User: The target is a DUF2294 domain-containing protein from Bacillota.

Target sequence: MKIDVKTLEKLVWIIYKRFFIEKGKLKDIQIKIDQYIQIRMVLVYKGIETKIHIDARPYVNEDIIIDSQGSIRYGFLKLNYAKMLQEWVKDIPQVSVNNTQIRVKNEYLQDIRLNSQEIELELY

Starting minibinder: NDEKALIALAKLIAIFLAGIFIALPKDDDDDEDEEKENREALKSIMKGDNKEIEEVVKEVKSQ

Predicted starting complex, target first:
């Protein structure tokens, strides 16, 4: 299955509107896909503008593995991306983090491939 | 098959967005309840009660 960046952006907006609209205001999201998924987000959280830049390379090795790097700026405060990932997954046994590598329990995916401006998902 | 792949992807996106709001700075006074709510929502998504996620997939397909 192939999913283009426009569909990915739509999914983010729909999920934001259904589950997170009262948590903050998502002002913008831009996704580009090349060798990495490049995510650039702007949101307002508790009245303060937050800029999120993440580069991620997902692949399957039994689980879903995501090699990532990122920066998060909350107003003028630069947050430590690796530390935030660890706090994020602290109590979730299906997800683990080693530095900035994320591992997610995999039930469905045989493969993940990145193509120009699209992601390809292969199911069992 | 396509629907299952979109559900998995939508779950990953929901987990990602929940993680952002869990990780952002909290106020001293009342954020403890908000964090518990965010983590409980994340656990529910991970456990695979997919009805809300299935509605997301239907909405994106209708656009």
């Amino acid at each position: 299955m192939k999913i283009d960046v426009k569909t990915l952006e739509k999914l983010v907006w729909i999920i934001y509107k259904r589950f997170f609209i009262e948590k903050g205001k998502l002002k913008d999201i831009q996704i580009k896909i090349d060798q990495y998924i490049q995510i650039r987000m702007v949101l307002v959280y508790k009245g303060i503008e937050t800029k999120i830049h993440i580069d991620a390379r997902p692949y399957v090795n039994e689980d879903i593995i995501i090699d990532s790097q990122g920066s998060i700026r909350y107003g003028f405060l630069k947050l430590n991306y690796a530390k935030m990932l660890q706090e994020w997954v602290k109590d979730i046994p299906q997800v683990s983090v080693n530095n900035t590598q994320i591992r997610v329990k995999n039930e469905y995916l045989q493969d993940i491939r990145l193509n120009s401006q699209e992601i390809e998902l292969e199911l069992y | 098959n396509d629907e299952k792949a979109l559900i998995a992807l939508a779950k990953l996106i929901a987990i990602f967005l929940a993680g952002i709001f869990i990780a952002l700075p909290k106020d001293d006074d009342d954020d403890e309840d908000e964090e518990k709510e965010n983590r409980e929502a994340l656990k529910s998504i991970m456990k695979g009660d997919n009805k809300e996620i299935e509605e997301v997939v239907k909405e994106v397909k209708s656009q």

Expert: Every structure and outcome here reflects a model's prediction of the interface, not a lab measurement.

User: Does the mutant with Leu24→Lys, Arg39→Tyr and Met46→Glu bind more tightly or more loosely than the starting design?

Expert: More loosely, by prediction, so the start stays. Binder position 24 loses its contact with target Tyr45, and 39 its hydrogen bond to the target's Glu87 backbone. Glu46 still touches target Gln94. Either loss could contribute.

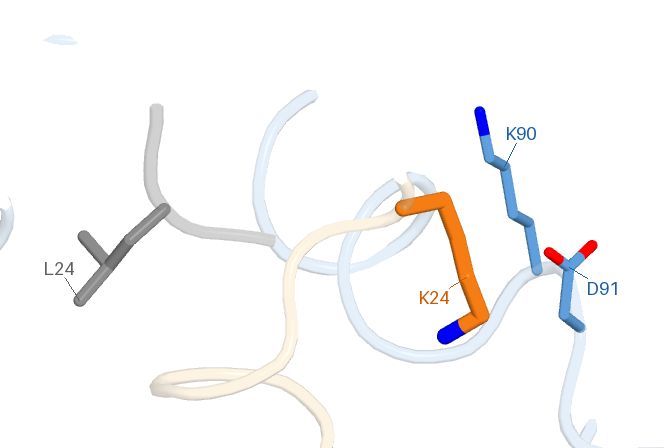
Leu24→Lys with target Lys90 and Asp91, the old binder overlaid on the new pose; old side chains are gray, new ones orange and target residues blue. Throughout, dashed lines are the polar contacts of just the one model drawn; the text follows the consensus of the predictions, so the two can differ.

User: Does Pro25→Phe give the target a stronger partner?

Expert: No, a weaker one is predicted, and the edit is dropped. Proline rests against target Tyr74 and Leu79, whereas phenylalanine meets Tyr45 instead. The large ring may fit this spot poorly.

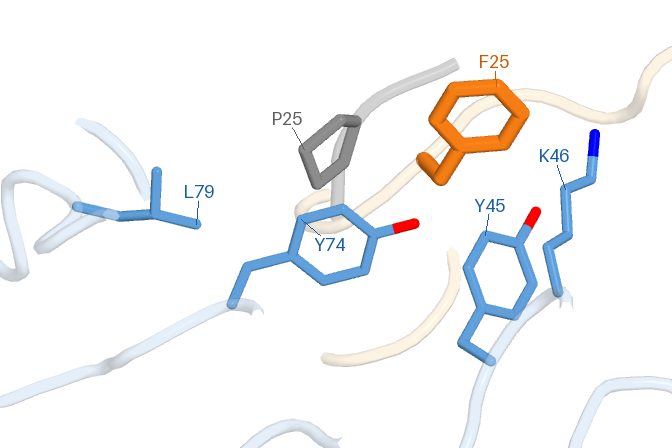
Pro25→Phe with target Tyr45, Lys46, Tyr74 and Leu79.

User: Any binding penalty from Asp2→Gln?

Expert: None predicted, and no bonus either, so the start stays. Both side chains touch target Met1, suggesting that the charge matters little here.

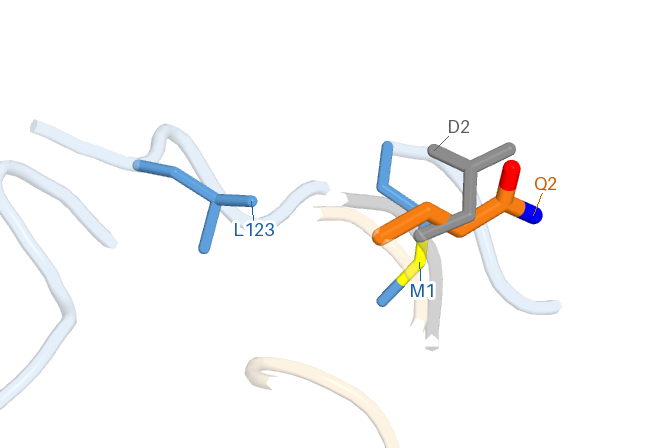
Asp2→Gln with target Met1 and Leu123.

User: Do Leu9→Ile, Ala18→Thr, Pro25→Thr and Glu32→Lys improve or worsen binding?

Expert: They improve predicted binding, making this mutant the best design so far. Ile9 keeps target Ile3 and Leu121 but loses Leu8 and Leu11. Thr18 stays against target Phe20, Thr25 trades target Tyr74 and Leu79 for a glancing touch on Tyr45, and position 32 remains off the interface. New contacts nearby, including binder Leu17 with target Met41 and binder Leu24 with target Tyr74, may help, but no single edit can be credited.

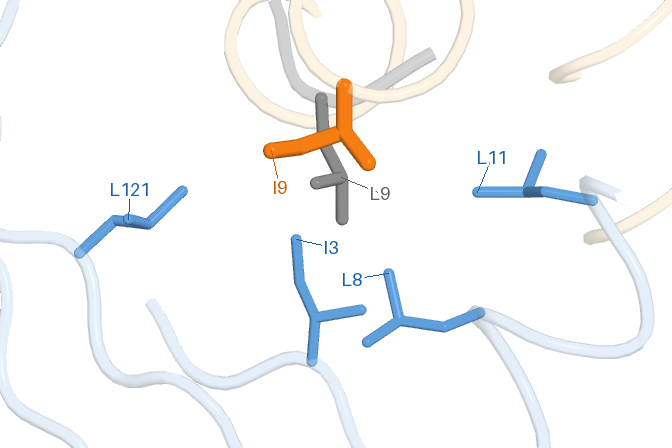
Leu9→Ile with target Ile3, Leu8, Leu11 and Leu121.

User: With Ala10→Glu, is binding tighter or looser than in the best design so far?

Expert: Far looser in the model, so it is rejected. Alanine only grazes target Leu11 and Ile15, while glutamate presses against both. Placing a charge among these hydrocarbon side chains is probably costly, and binder Val56 also loses target Ile15.

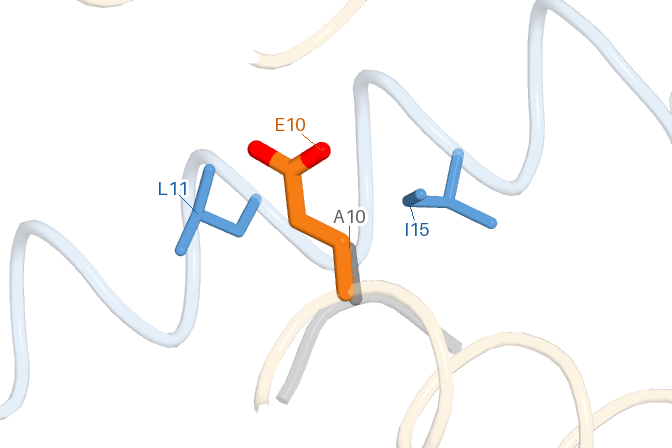
Ala10→Glu with target Leu11 and Ile15.

User: Do Ile13→Trp, Phe16→Ala, Leu17→Glu and Gln63→Ile make a stronger partner?

Expert: No, a much weaker one is expected, and all are discarded. Trp13 loses target Leu11 and reaches Ile29 and Ile39. Ala16 gives up target Met41 and Ile54 and hardly reaches Trp88. Glu17 keeps target Phe20 but loses Tyr16 and Met41, while position 63 remains marginal. Removing a ring and adding a charge on this hydrophobic face are both plausible causes.

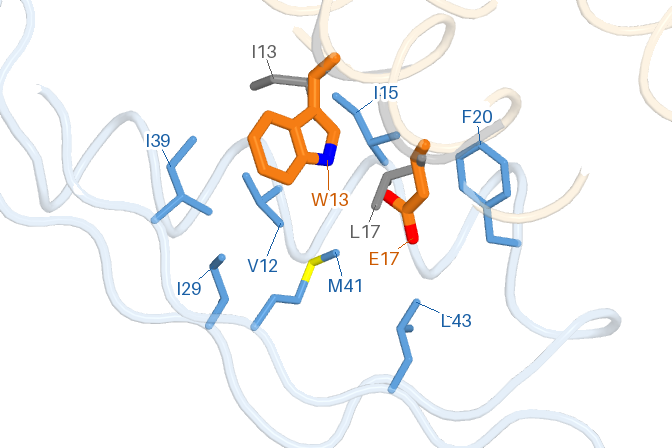
Ile13→Trp and Leu17→Glu with target Val12, Ile15, Phe20, Ile29, Ile39 and Met41.

User: Is there a penalty for Ile20→Ala?

Expert: Yes, a predicted penalty, so isoleucine stays. It nestles against target Met41 and Ile52, which alanine only brushes. The smaller side chain probably leaves a hydrophobic space underfilled.

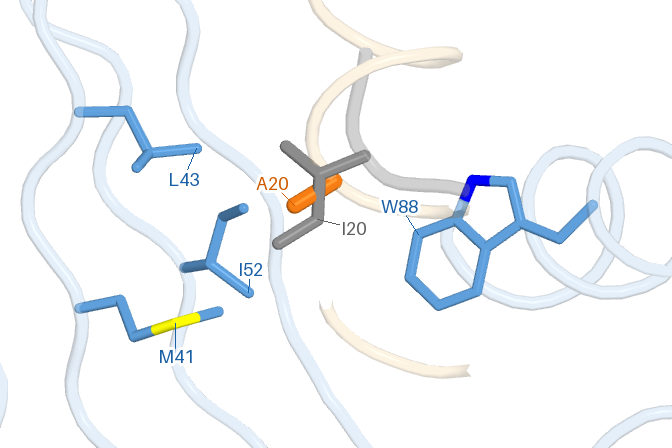
Ile20→Ala with target Met41, Leu43, Ile52 and Trp88.

User: Do Ala23→Ser and Asp28→Ala help or hurt binding?

Expert: They help, according to the prediction, and both carry forward. Ser23 keeps target Met84, and its hydroxyl group allows a hydrogen bond to target Trp88. Position 28 exchanges a salt bridge with target Lys46 for contact with Tyr74, while binder Asp29 picks up target Tyr45 and Lys46. Either edit could be responsible.

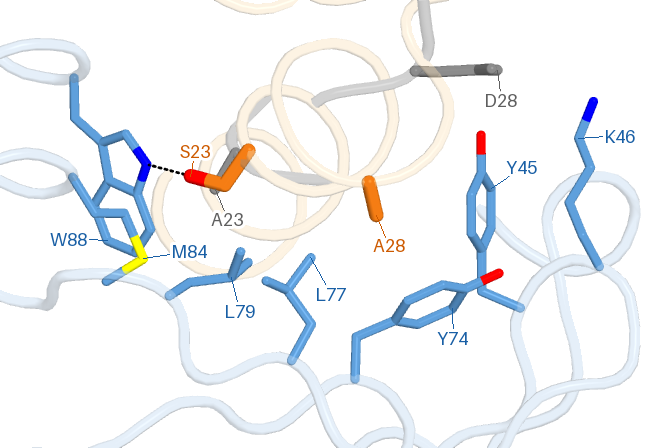
Ala23→Ser and Asp28→Ala with target Tyr45, Lys46, Tyr74, Met84 and Trp88.

User: Do Leu24→Asn, Asn38→Tyr, Val56→Ile and Glu59→Arg tighten or loosen binding?

Expert: They loosen it greatly in the model, and none is kept. Arg59 replaces a salt bridge to target Arg18 with a nearby like charge, making repulsion a likely contributor. Asn24 loses target Tyr74 but hydrogen-bonds to Thr50. Tyr38 trades its hydrogen bond to target Lys23 for packing against Lys23 and Phe20, and Ile56 shifts from target Ile15 and Phe19 toward Arg18.

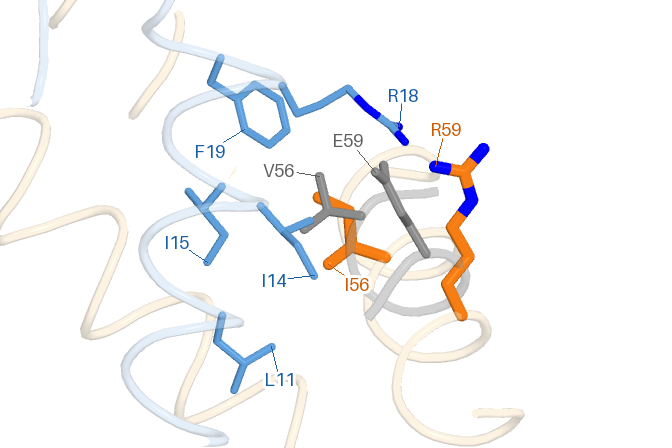
Val56→Ile and Glu59→Arg with target Ile14, Ile15, Arg18 and Phe19.

User: Does the target get a stronger partner from Ala41→Leu and Val60→Tyr?

Expert: Yes, a stronger one is predicted, and it becomes the best design so far. In the binder's second helix, Leu41 reaches target Phe19 and Phe20, which alanine does not. In the third, Tyr60 keeps target Lys10 and Leu11, loses Ile14 and adds a hydrogen bond to Thr7. Both larger side chains seem to reach unused surface, though their shares are unknown.

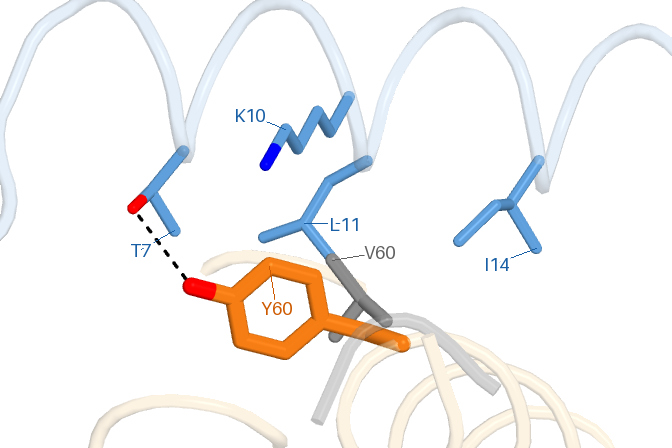
Val60→Tyr with target Thr7, Lys10, Leu11 and Ile14.

User: Any binding cost from Arg39→Gln and Val56→Ile?

Expert: Yes, a computed cost, so both are dropped. Gln39 loses arginine's salt bridge and backbone hydrogen bond with target Glu87. Ile56 keeps target Ile14 and Ile15 and adds Arg18 and Phe19. Losing the arginine may be the cause, but Ile56 also appears in an earlier setback and cannot be cleared.

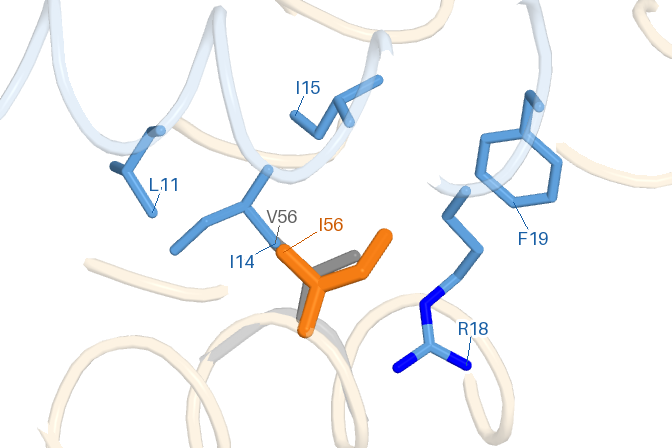
Val56→Ile with target Ile14, Ile15, Arg18 and Phe19.

User: Does Leu17→Phe improve or worsen binding?

Expert: Neither; the prediction looks neutral, and leucine stays. The ring keeps target Phe20 and Met41 and trades Ile15 for Val12, Tyr16 and Leu26, while binder Ile20 loses target Met41. Either hydrophobic side chain seems to serve.

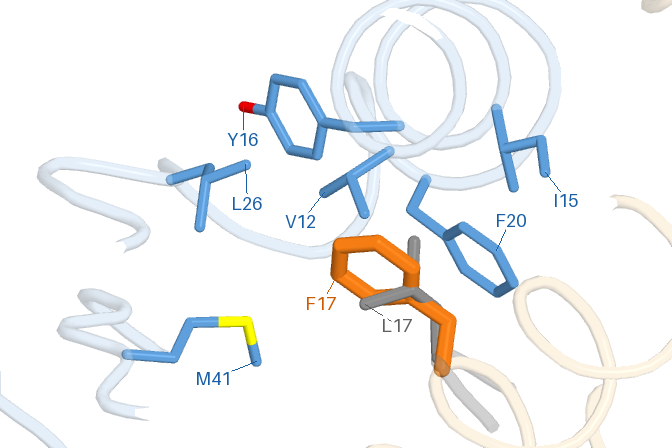
Leu17→Phe with target Val12, Ile15, Tyr16, Phe20, Leu26 and Met41.

User: Is the mutant with Ser23→Tyr and Leu41→Thr a tighter or looser binder?

Expert: Looser, as modelled, so it is set aside. Tyr23 keeps target Met84, adds Leu79 and Lys83, and hydrogen-bonds to the Asn80 backbone. Thr41, however, loses target Phe20 and scarcely reaches Phe19. Uncovering those rings may outweigh the new contacts, or tyrosine may itself fit poorly.

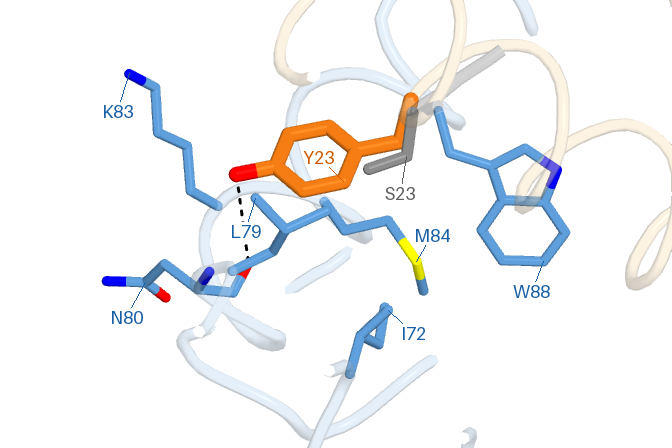
Ser23→Tyr with target Leu79, Asn80, Lys83, Met84 and Trp88.

User: Do Asn38→Leu and Arg39→Lys yield a stronger partner?

Expert: No, an equivalent one by prediction, and neither is kept. Leu38 leans on target Lys23 in place of a hydrogen bond, and Lys39 only skims target Glu87 and Asp91. Arginine's bonds to Glu87 thus seem dispensable here. Perhaps keeping a positive charge is enough, or binder Glu34's new salt bridge to target Lys23 compensates.

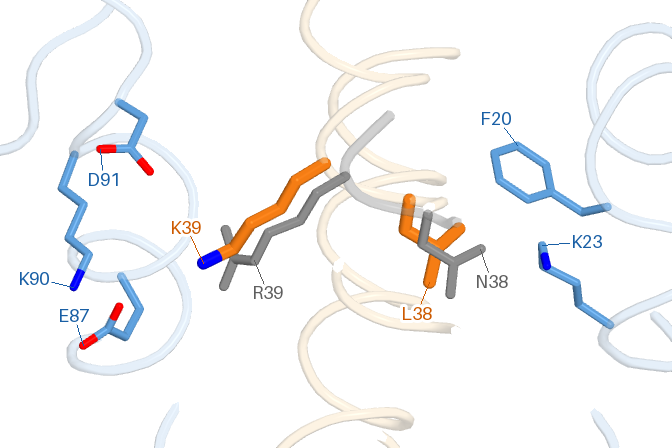
Arg39→Lys and Asn38→Leu with target Lys23, Glu87, Lys90 and Asp91.

User: Any penalty from Ile45→Phe?

Expert: None; it's a predicted bonus, and the edit carries forward. Isoleucine makes no lasting contact, but phenylalanine reaches target Phe19, and binder Val56 regains that residue too. The longer, aromatic side chain probably helps bury the target's ring.

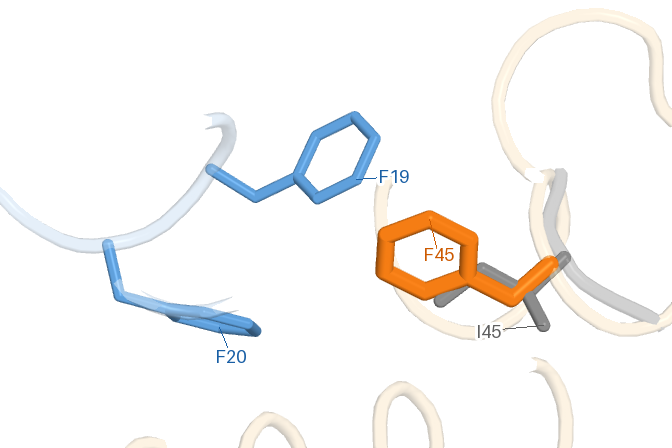
Ile45→Phe with target Phe19 and Phe20.

User: Do Ile15→Leu, Glu52→Leu and Glu55→Asp improve or worsen binding?

Expert: They improve it in the prediction, and this mutant becomes the best design so far. Leu15 reaches target Val95, where isoleucine has no stable contact. Leu52 keeps target Phe19 with a hydrocarbon side chain that plausibly suits the ring better than glutamate. Position 55 stays at the fringe of target Arg18. The binder's first helix also gains target Tyr108, Leu109 and Leu121, though it loses Met41. The edits' separate effects are unresolved.

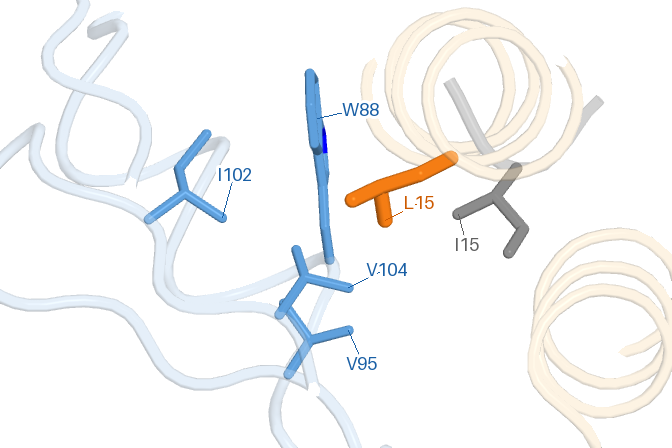
Ile15→Leu with target Trp88, Val95, Ile102 and Val104.

User: With Arg39→Phe and Leu42→Gln, does the binder hold more tightly or more loosely?

Expert: More loosely, the model suggests, so both are rejected. Phe39 loses the bonds to target Glu87 and just brushes Asp91. Gln42 still touches target Ile92 and adds a hydrogen bond to the Trp88 backbone. A ring beside acidic residues and a polar group beside isoleucine could each be a poor match.

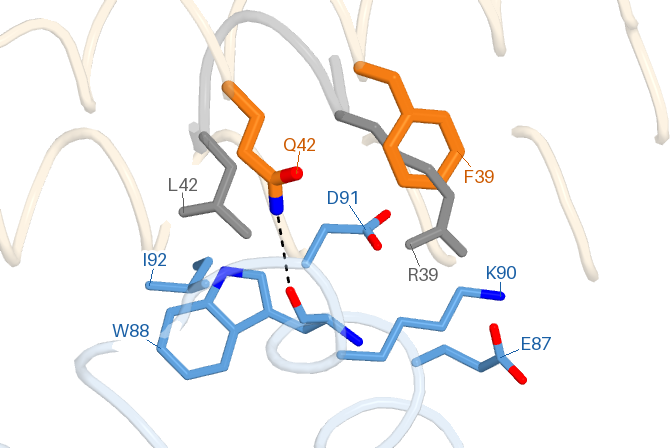
Leu42→Gln and Arg39→Phe with target Glu87, Trp88, Asp91 and Ile92.

User: Do Asp2→Glu and Gly48→Pro give the target a stronger partner?

Expert: No, a comparable one is predicted, and neither is adopted. Glu2 touches target Met1 as aspartate does. In a binder loop, position 48 stays peripheral, with proline grazing target Gln94 as well as Glu107.

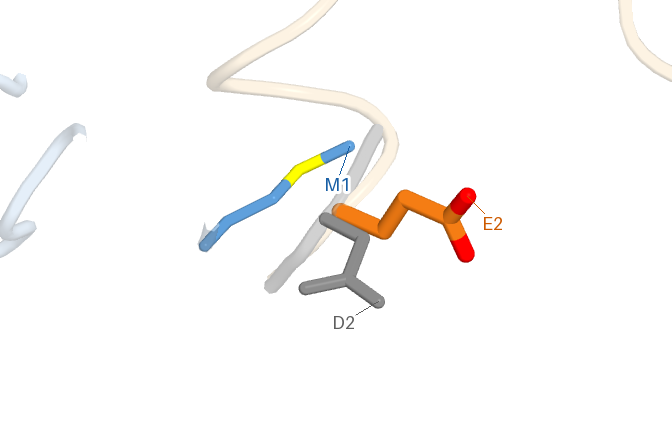
Asp2→Glu with target Met1.

User: Is there a binding penalty from Ala8→Val and Asp33→Glu?

Expert: No predicted penalty and no bonus, so neither is kept. Valine meets target Leu109 just as alanine does, and position 33 stays clear of the target. The extra bulk seems to find nothing new.

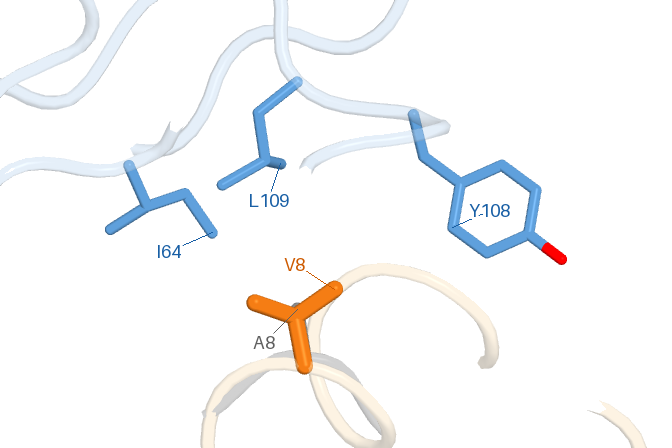
Ala8→Val with target Ile64, Tyr108 and Leu109.

User: Which design is best overall?

Expert: The one completed by Ile15→Leu, Glu52→Leu and Glu55→Asp. It also carries Leu9→Ile, Ala18→Thr, Ala23→Ser, Pro25→Thr, Asp28→Ala, Glu32→Lys, Ala41→Leu, Ile45→Phe and Val60→Tyr. It is predicted to bind far better than the start, with a confidently modelled interface.

Final sequence: NDEKALIAIAKLIALFLTGIFISLTKDADDDKDEEKENRELLKSFMKGDNKLIEDVVKEYKSQ

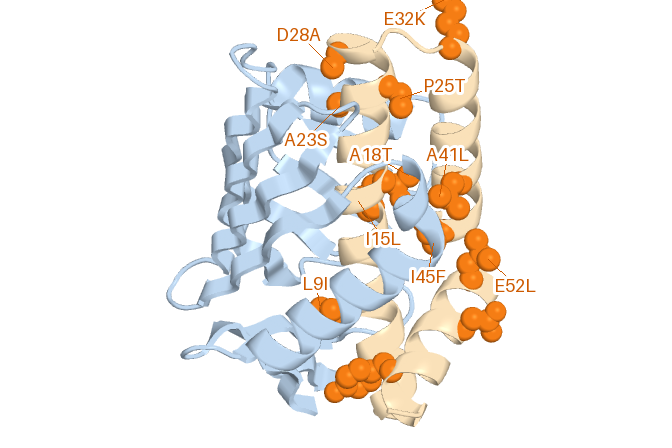
The final complex, with the target pale blue, the binder pale orange and side chains that differ from the start as orange spheres.

User: What does this target want from a binder?

Expert: The predictions favor a hydrophobic face along the binder's first helix. Ile9 and Ile13 cover the target's N-terminal region, Phe16 and Ile20 meet target Ile54, Ile52 and Trp88, and Phe21 lies against target Phe20 and Tyr45. Binder position 17 accepts leucine or phenylalanine.

They also favor covering target Phe19 with large hydrophobic side chains at binder positions 41, 45 and 52, with Phe45 the one gain shown in isolation. Polar contacts come from binder Ser23 with target Trp88, binder Tyr60 with target Thr7, and binder Glu59 with target Arg18. Binder position 39 seems to prefer arginine or lysine near target Glu87, though it never changes alone.

On the binder, the clearest things to avoid are glutamate at 10, alanine at 20 and phenylalanine at 25. Combined edits also caution against shrinking Phe16 or Leu41, putting a charge at 17, making 24 polar, and placing arginine at 59. More contacts alone do not ensure better predicted binding; the side chain's size and charge also have to suit the surface it meets.